# An antibody Fv against a CRP-like protein from Salinibacter ruber

The target was a CRP-like cAMP-binding protein from Salinibacter ruber, and the sequence used may represent just one domain of it. The site combined a long loop, neighboring strands and the edges of helices, a surface mixing acidic and basic side chains with small hydrophobic patches.

Target sequence: MTERLARYLVEQVPTVLDNPPTVLTVELDIPKSVLAAELGTVPETLSRALRTLQDKDLIRTEDADIVLTDVRGLRHLVDSA

Starting antibody: VH: QVQLQQSGAELVKPGASVKLSCKASGYTSNSGWMYWVKQRPGQGLEWIGEIYTPSGSTNFNEKFKSKATLTVDKSSSTAYMQLSSLTSEDSAVYYCTRGGLFPYWGQGTLVTVSA VL: DIQMTQSPASLSVSVGETVTITCRASENIYGVVAWYQQKQGKSPQLLVYANSRLADGVPSRFSGSGSGTQYSLKINSLQSEDFGSYYCQHQYNLPFTFGGGTKLEIK

Co-folded model of the target and the binder:
């Protein structure tokens, strides 16, 4: 689940930049329950995955927003899966 | 929680080299990047560069590319910065920091270059 | 490289006043700005990240704002413990660069 969540977040990064961002704020327009369903999981499992990424200093969460504090680290996690 | 413990103060002569260390301990955030920052006495902050702990890959501020060498010992969770060909301009406090937008800082290492 | 031009370089103010410090980026940094407080003899401490988000434990009298190339840190009702130097930094892309700093002194 952590890798699937990381992939979702990385996919929010604009792909057309020559010098891609190392930090990015993702504004979620959908409830966490909808995001959990899109990732094939339940809200409790999504919450644990978010906490895991935050404990790794890859993201910080606020109510409606997720700050990707290390886009390059998230990409590495996705690419190693 | 992440803690960064840096090596002690250094007094060195011009032209010499010095190797500074930064050990990560506690609950580790694991983005894998360790960053280094310079602050001359009474001056502002300068980003020197970074190293990715798993691979040893580095990026530098161009100003410091020929001055600083970054390495890592993964088994001890310790990052190193070597400063070469020291001049009085290199006298500063050097910080290591970890995590994007730098939430975790070491205590700093004072380097004094004196004849 | 993206340069951060910070102003003012210093301020002398009284407790209870409102202070605004500004940073101008040479290019759009898309809100990827952090603000640090550094007290004399100490390491910098993160105050604000990603433009407007307070780091844990930072009092609500601190606020960040801005967009594009223009960003500000505001301190409402300044307290005696707010003395020190303040730095902005962008982390949009490499290299990361800091503003020149603002020294905040009591009048």
């Amino acid at each position: 689940m952590t890798e699937r969540l990381a992939r979702y977040l990385v996919e929010q990064v604009p792909t057309v930049l020559d010098n891609p961002p190392t930090v990015l704020t993702v504004e979620l327009d959908i409830p966490k329950s909808v995001l959990a369903a899109e990732l094939g999981t339940v809200p409790e499992t999504l919450s644990r995955a978010l906490r895991t990424l935050q404990d790794k200093d890859l993201i910080r969460t606020e109510d409606a927003d997720i700050v990707l504090t290390d886009v390059r680290g998230l990409r590495h996690l996705v690419d190693s899966a | 929680q992440v803690q960064l413990q840096q090596s002690g103060a250094e007094l060195v002569k011009p032209g010499a080299s010095v190797k500074l260390s930064c050990k990560a301990s506690g609950y580790t955030s694991n983005s894998g990047w360790m960053y280094w920052v310079k602050q001359r006495p009474g001056q502002g902050l300068e980003w020197i560069g970074e190293i990715y702990t798993p691979s040893g890959s580095t990026n530098f501020n161009e100003k410091f590319k020929s001055k600083a060498t970054l390495t890592v010992d993964k088994s001890s969770s310790t990052a190193y910065m070597q400063l070469s060909s020291l001049t009085s301009e290199d006298s500063a406090v050097y910080y290591c920091t970890r995590g994007g937008l730098f939430p975790y800082w070491g205590q700093g290492t004072l380097v004094t270059v004196s004849a | 490289d993206i340069q951060m031009t910070q102003s003012p370089a210093s301020l002398s103010v009284s407790v209870g006043e409102t202070v605004t410090i500004t940073c101008r980026a040479s290019e759009n940094i898309y809100g990827v700005v952090a603000w640090y407080q550094q007290k004399q003899g100490k390491s910098p401490q993160l105050l604000v990240y990603a433009n407007s988000r307070l780091a844990d434990g930072v009092p609500s009298r601190f606020s960040g704002s801005g967009s594009g190339t223009q960003y500000s840190l505001k301190i409402n009702s300044l307290q005696s413990e707010d003395f020190g130097s303040y730095y902005c930094q962008h982390q949009y892309n490499l290299p990361f660069t800091f503003g020149g700093g603002t020294k905040l002194e009591i009048k």

Residues are numbered sequentially along each chain, not by an antibody convention. Nothing here was measured experimentally; all structures and binding effects are computational predictions.

In the starting model, the heavy chain met target Arg72 and His76 through CDR-H1 and CDR-H2, while CDR-H3 reached Val23 and Asp57. The light chain laid CDR-L3 along the target loop around Thr22 and set CDR-L2 against the strands bearing Glu62, Asp65 and Val67.

## CDR-H3 and the salt bridge to target Arg72

Heavy-chain Pro103→Gly left the predicted binding about the same. This CDR-H3 proline had only grazed target Arg60, and glycine made no lasting contact. Nearby, heavy-chain Leu101 picked up target Thr69 while light-chain Ala50 let go of target Val67. The ring apparently contributed little, and the starting design was kept.

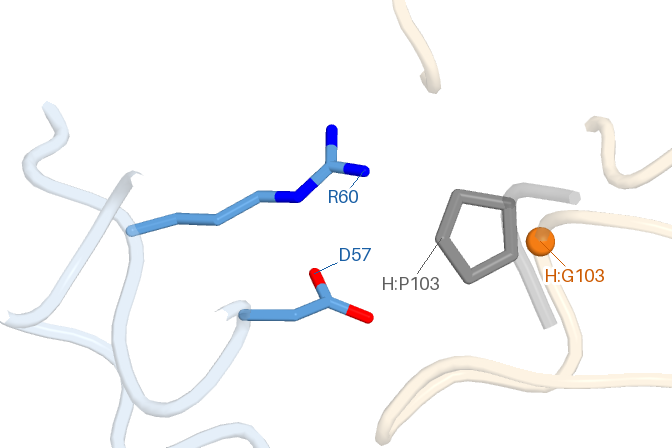
Heavy-chain Pro103→Gly near target Asp57 and Arg60, with the old side chain gray, the new one orange and target residues blue. Dashes in these pictures mark polar contacts in a single prediction; a bond that most other predictions lack is treated as absent in the text.

Combining heavy-chain Gly99→Lys and Gly100→Thr with light-chain Gln91→Arg brought a large predicted loss. Both glycines had brushed target Asp57, Gly100 also Thr69, and Gln91 in CDR-L3 had a backbone hydrogen bond with target Thr22. The variant could not be placed reliably. Larger side chains may have crowded the interface, but no single mutation could be blamed.

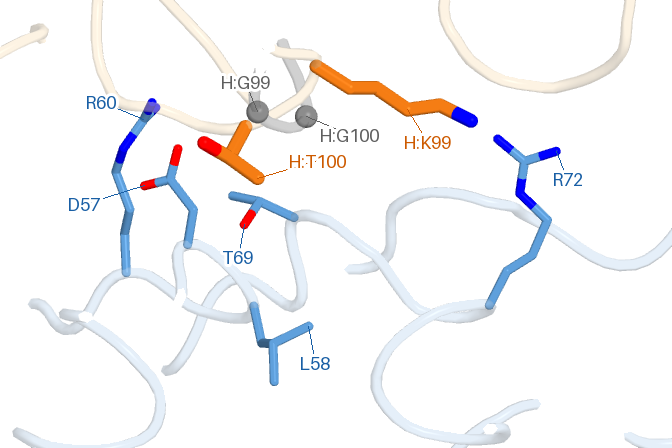
Heavy-chain Gly99→Lys and Gly100→Thr, overlaid on the earlier pose, with target Asp57, Arg60, Thr69 and Arg72.

With heavy-chain Glu50→Gln alone, the modelled interaction got much weaker. This CDR-H2 glutamate had formed a salt bridge with target Arg72, and without it the model found no convincing binding mode. Glutamine is nearly the same shape but neutral, which suggests that the charge itself mattered.

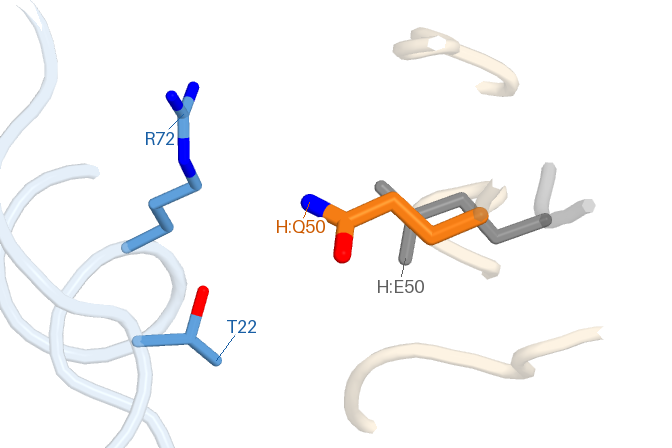
Heavy-chain Glu50→Gln with target Thr22 and Arg72.

Heavy-chain Tyr104→Ser made no real difference to the prediction and was not adopted. The tyrosine, at the end of CDR-H3, had rested against target Asp57, whereas serine held no persistent contact. An aromatic ring against an aspartate was evidently dispensable here.

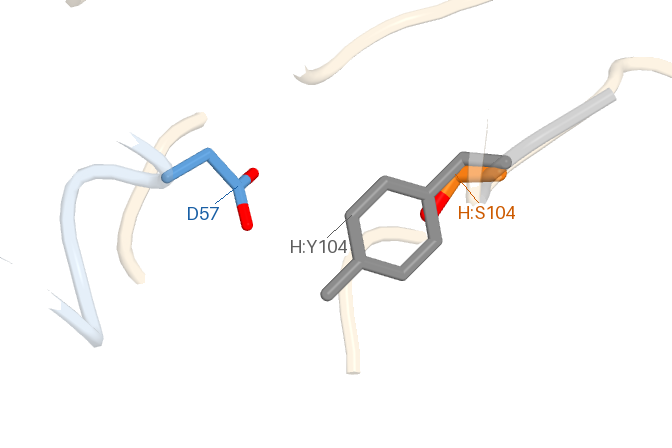
Heavy-chain Tyr104→Ser with target Asp57.

## The target's strands and the helix at His76

A design carrying heavy-chain Pro103→Leu and light-chain Tyr49→Arg and Leu94→Ile suffered a large predicted loss. Pro103 had lightly touched target Arg60, as Leu94 had target Asn19 and Arg72. Tyr49, a framework residue, had done more, lying against target Arg60 and Val67 and hydrogen bonding to Glu62. No trustworthy pose remained. Putting one arginine against another is a plausible cause, though it was not tested separately.

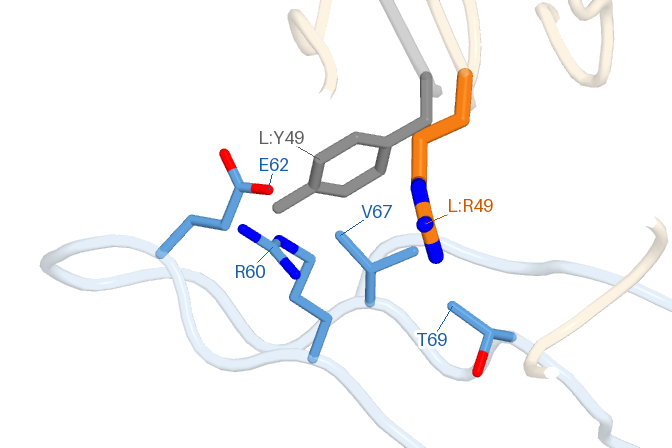
Light-chain Tyr49→Arg with target Arg60, Glu62, Val67 and Thr69.

Heavy-chain Tyr52→Asn weakened the modelled interaction sharply. The CDR-H2 tyrosine had packed against target His76, and the asparagine variant had no well-defined placement. A short amide probably could not replace the broad surface that a ring offers to histidine.

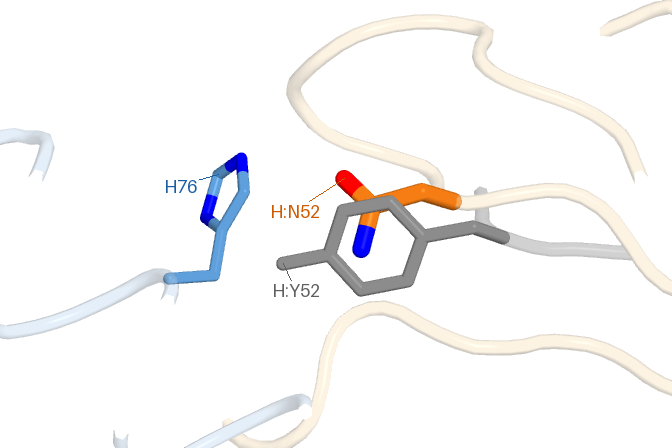
Heavy-chain Tyr52→Asn with target His76.

After heavy-chain Ser29→Phe, predicted binding was essentially unchanged. The CDR-H1 serine had touched target Lys56, but phenylalanine found no stable partner. The position seemed peripheral, and the serine stayed.

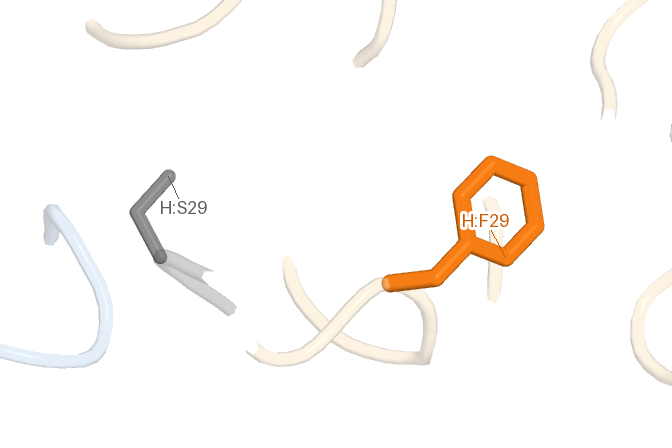
Heavy-chain Ser29→Phe, with the old binder overlaid on the new pose and no target residue near enough to draw.

Heavy-chain Glu50→Met and Tyr52→Thr, together with light-chain Tyr49→Phe, produced a large predicted loss. The mutations removed the charge facing target Arg72, the ring on target His76 and the hydroxyl available to target Glu62, and the complex could no longer be modelled with confidence. This agreed with the single mutations at heavy-chain 50 and 52, but left the cost of Phe49 unknown.

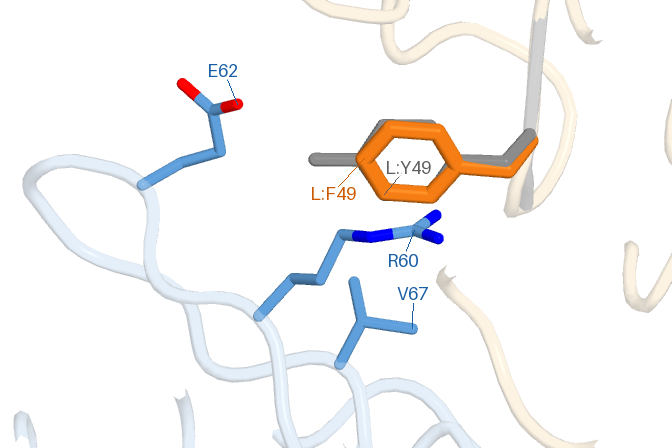
Light-chain Tyr49→Phe, overlaid on the earlier pose, with target Arg60, Glu62 and Val67.

## Around target Asp70, Arg72 and Arg60

Heavy-chain Gly100→Pro gave a predicted gain. Where glycine had scarcely reached target Asp57 and Thr69, proline packed against both and against Asp70. Its neighbor Leu101 also settled on target Thr69, although light-chain Arg53 lost its packing on target Asp65. Proline probably filled a small space while stiffening CDR-H3 in a suitable shape. This became the best design so far.

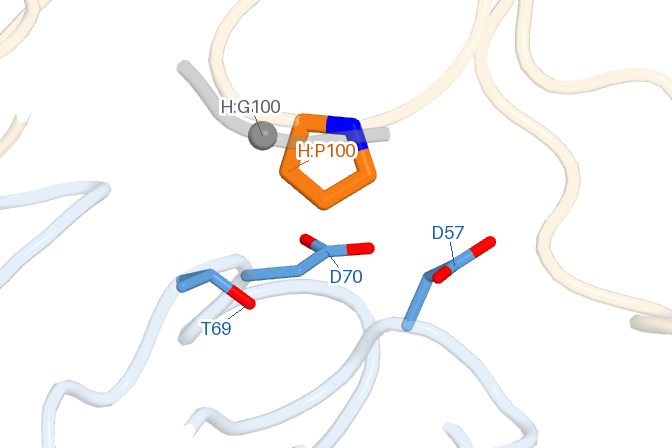
Heavy-chain Gly100→Pro with target Asp57, Thr69 and Asp70.

On that background, heavy-chain Trp33→Tyr made the modelled interaction weaker. The CDR-H1 tryptophan had lain against target Arg72 and hydrogen bonded to Asp70. Tyrosine kept the arginine contact but bonded to target His76 instead. Heavy-chain Pro100 also came off target Asp57, and light-chain Ala50 off target Val67. The new bond apparently did not make up for these losses, so tryptophan was retained at this stage.

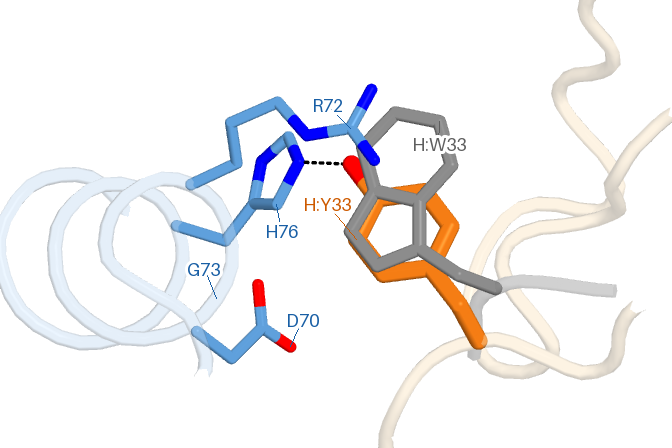
Heavy-chain Trp33→Tyr with target Asp70, Arg72, Gly73 and His76.

A large predicted loss followed heavy-chain Trp33→Asp and Glu50→Phe with light-chain Asn93→Met. The original residues had supplied the ring on target Arg72 and the bond to Asp70, the salt bridge to Arg72, and packing on target Asn19, respectively. No dependable pose emerged. An acid and an aromatic were still present, but their exchanged positions may not have suited the arginine, and the methionine's share was unknown.

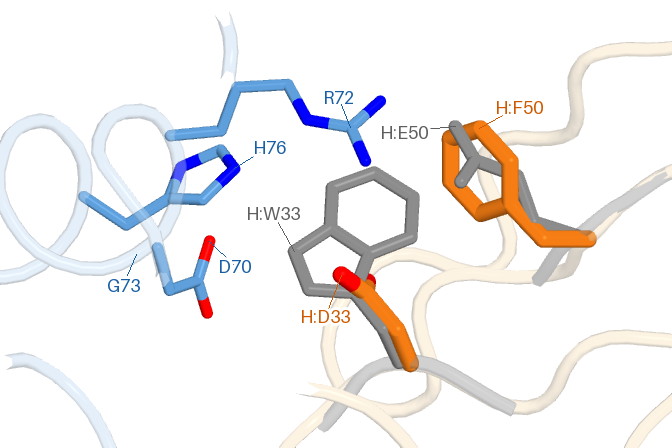
Heavy-chain Trp33→Asp and Glu50→Phe, overlaid on the earlier pose, with target Asp70, Arg72, Gly73 and His76.

When heavy-chain Trp33→Tyr was combined with heavy-chain Pro103→Asp and light-chain Ala55→Gln, the modelled interaction got stronger. Tyr33 again stayed on target Arg72 and gave up the bond to Asp70. Positions 103 and 55 had lacked steady contacts, but now Asp103 formed a salt bridge with target Arg60 and Gln55, in CDR-L2, hydrogen bonded to it. Heavy-chain Leu101 packed against the same arginine.

Since Tyr33 alone had been a predicted loss, the gain probably came from the new partners for target Arg60, though their contributions could not be separated. All three mutations joined Pro100 in the best design so far.

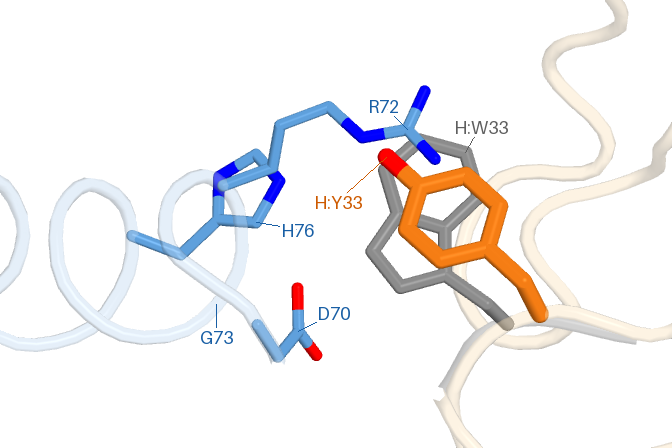
Heavy-chain Trp33→Tyr in the combined design, with target Asp70, Arg72, Gly73 and His76.

## The light chain along the target's loop and strands

Heavy-chain Ser29→Asn with light-chain Tyr92→Phe and Asn93→Tyr led to a predicted loss. Asn29 just reached target Lys56, where serine no longer had a regular contact. In CDR-L3, Phe92 kept the packing on target Pro21 and the main-chain pairing with Thr22 and added Leu17, but lost a further hydrogen bond to Thr22. Tyr93 lay on target Asn19, as asparagine had, while light-chain Leu94 lost its backbone bond to that residue.

Light-chain Tyr30 gained packing on target Leu17, and heavy-chain Tyr33 a bond to target His76. These additions may have been worth less than the hydrogen bonds lost along the loop, but no mutation was isolated.

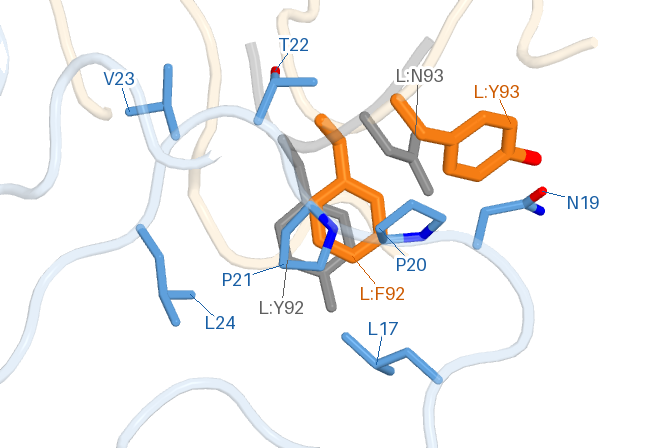
Light-chain Tyr92→Phe and Asn93→Tyr beside the target loop, including Leu17, Asn19, Pro21 and Thr22.

The modelled interaction became far weaker with heavy-chain Pro100→Glu and light-chain Tyr49→Phe and Asn93→Ser. Pro100 had packed against target Asp57 and Thr69, Tyr49 had engaged target Arg60 and Glu62, and Asn93 had touched target Asn19. The variant's position on the target was uncertain. Glutamate near target Asp57 and Asp70 could be repelled, and phenylalanine cannot donate tyrosine's hydrogen bond, so more than one explanation fits.

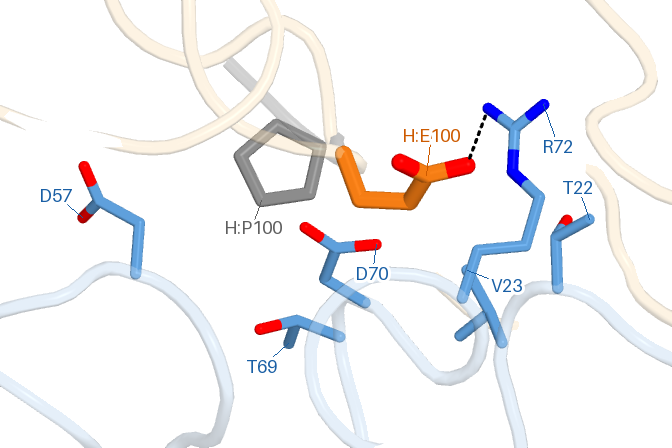
Heavy-chain Pro100→Glu with nearby target residues, including Asp57, Thr69, Asp70 and Arg72.

Light-chain Arg53→Lys registered a predicted loss. The CDR-L2 arginine had formed salt bridges with target Glu62 and Asp65 and packed against Glu62 and Val67. Lysine kept the Asp65 bridge and still touched Glu62, but lost the Glu62 bridge and the Val67 contact. Heavy-chain Tyr33 gained its bond to target His76 without offsetting this. Charge alone seemed insufficient, probably because arginine's broad guanidinium group can span neighboring carboxylates.

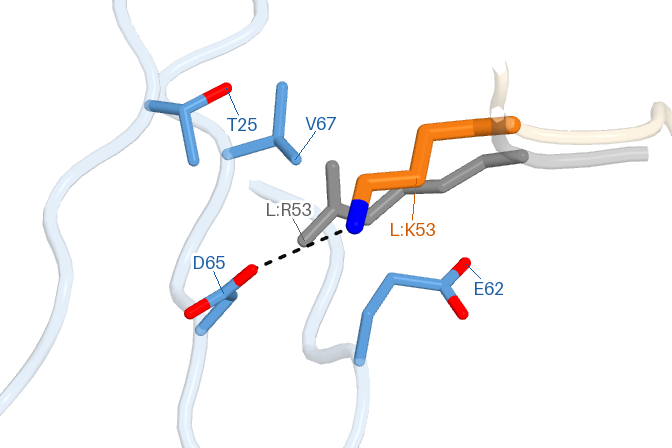
Light-chain Arg53→Lys with target Thr25, Glu62, Asp65 and Val67.

Light-chain Gly31→Arg strengthened the modelled interaction. Glycine in CDR-L1 had made no consistent contact, whereas arginine reached target Glu27 in a salt bridge. Light-chain Tyr30 packed onto target Leu17, and heavy-chain Tyr33 and Tyr35 hydrogen bonded to target His76 and Arg72, respectively. Contacts were lost between heavy-chain Leu101 and target Arg60, light-chain Ala50 and target Val67, and light-chain Gln91 and target Thr22.

Pairing with the strand's acid was the likeliest source of the gain, although the wider adjustment may have helped. Arg31 was carried forward in the best design so far.

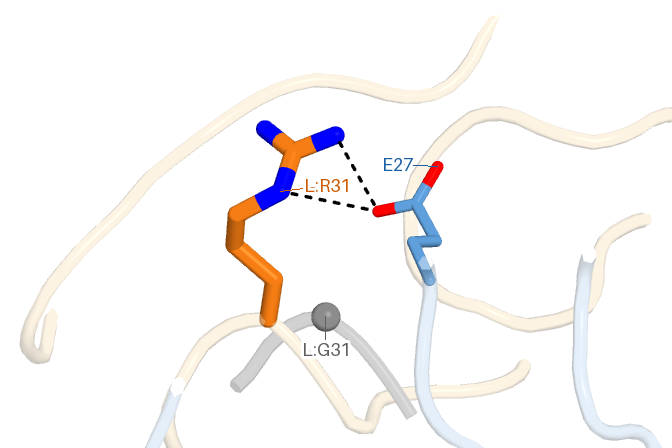
Light-chain Gly31→Arg with target Glu27.

## Near target Val23 and Leu24

Heavy-chain Thr53→Pro and Phe102→Gln with light-chain Val32→Ala caused a large predicted loss. Position 53 had no steady contact before or after, and Gln102 lost phenylalanine's faint touch on target Leu24. Val32 had packed against target Val23, but alanine only skimmed it and Pro21.

The pose shifted. Heavy-chain Arg98 gained a salt bridge with target Asp57, heavy-chain Pro100 met target Val23, and light-chain Tyr49 met target Val67. Meanwhile heavy-chain Tyr35 lost target Arg72, and light-chain Tyr30 lost its packing and hydrogen bond with target Asp18. Reduced hydrophobic bulk or altered loop shape could each have unseated the antibody.

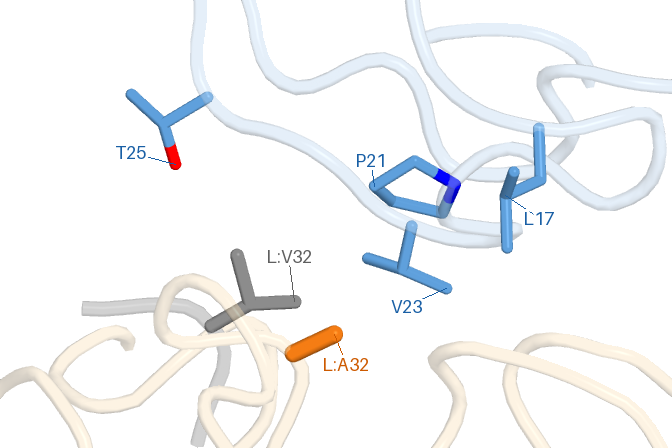
Light-chain Val32→Ala with target Leu17, Pro21, Val23 and Thr25.

With heavy-chain Tyr35→Ile, the modelled interaction got much weaker. Tyrosine had hydrogen bonded to target Arg72, while the shorter, nonpolar isoleucine held no contact. Heavy-chain Tyr33 also lost target His76, and light-chain Tyr30 lost target Asp18. Light-chain Gln91 and Tyr92 regained backbone bonds with target Thr22, and Tyr92 its packing on Pro21. Tyr35 therefore seemed to support the seating of the whole antibody, beyond its own hydrogen bond.

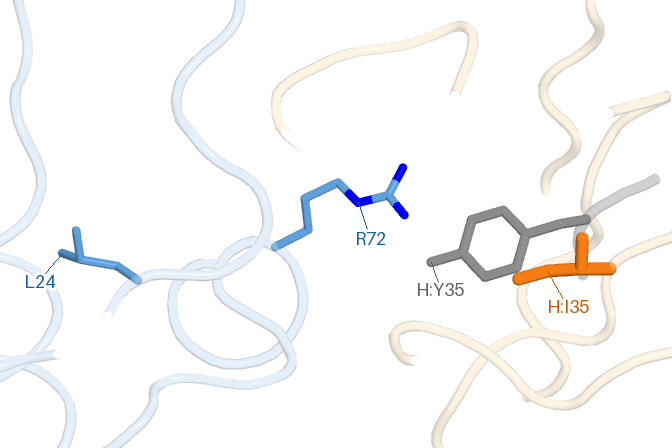
Heavy-chain Tyr35→Ile with target Leu24 and Arg72.

## The resulting complex

The best design overall carried heavy-chain Trp33→Tyr, Gly100→Pro and Pro103→Asp, with light-chain Gly31→Arg and Ala55→Gln. It showed a large predicted gain over the start, and its interface was modelled with confidence. The Asp103 salt bridge was not among its final contacts, although Gln55 still bonded to target Arg60.

Final antibody: VH: QVQLQQSGAELVKPGASVKLSCKASGYTSNSGYMYWVKQRPGQGLEWIGEIYTPSGSTNFNEKFKSKATLTVDKSSSTAYMQLSSLTSEDSAVYYCTRGPLFDYWGQGTLVTVSA VL: DIQMTQSPASLSVSVGETVTITCRASENIYRVVAWYQQKQGKSPQLLVYANSRLQDGVPSRFSGSGSGTQYSLKINSLQSEDFGSYYCQHQYNLPFTFGGGTKLEIK

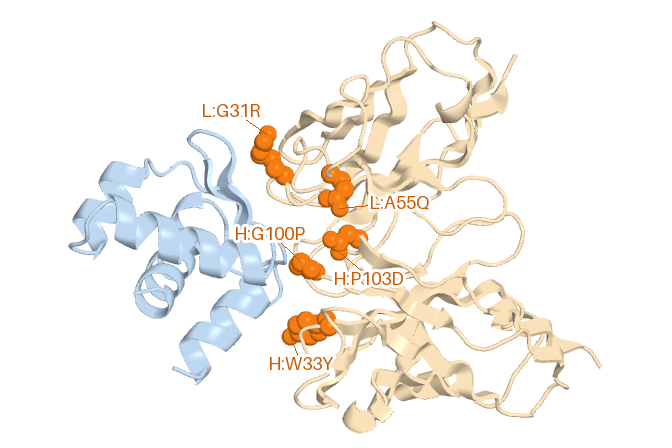
The final complex, with the target pale blue, the binder pale orange and the side chains that differ from the start as orange spheres.

## What this target wants

Around target Arg72 and His76, the predictions favored an acid at heavy-chain 50 and tyrosines at 35 and 52. Heavy-chain 33 held an aromatic ring against the arginine, with tryptophan preferred to tyrosine in the only direct comparison. Proline suited heavy-chain 100, beside target Asp70.

On the strands, they favored arginine at light-chain 31 for target Glu27, and at light-chain 53 for Glu27, Glu62 and Asp65. Target Arg60 appeared to welcome acidic or polar partners, offered together at heavy-chain 103 and light-chain 55. Light-chain Tyr49, Val32 and the CDR-L3 residues that hydrogen bond along the target loop looked worth preserving, although they were changed only in combinations.

The predictions argued against neutralizing heavy-chain Glu50, replacing the rings of heavy-chain Tyr35 or Tyr52 with smaller side chains, or substituting lysine for light-chain Arg53. Heavy-chain 29 and 104 tolerated the single mutations tried, with no predicted gain.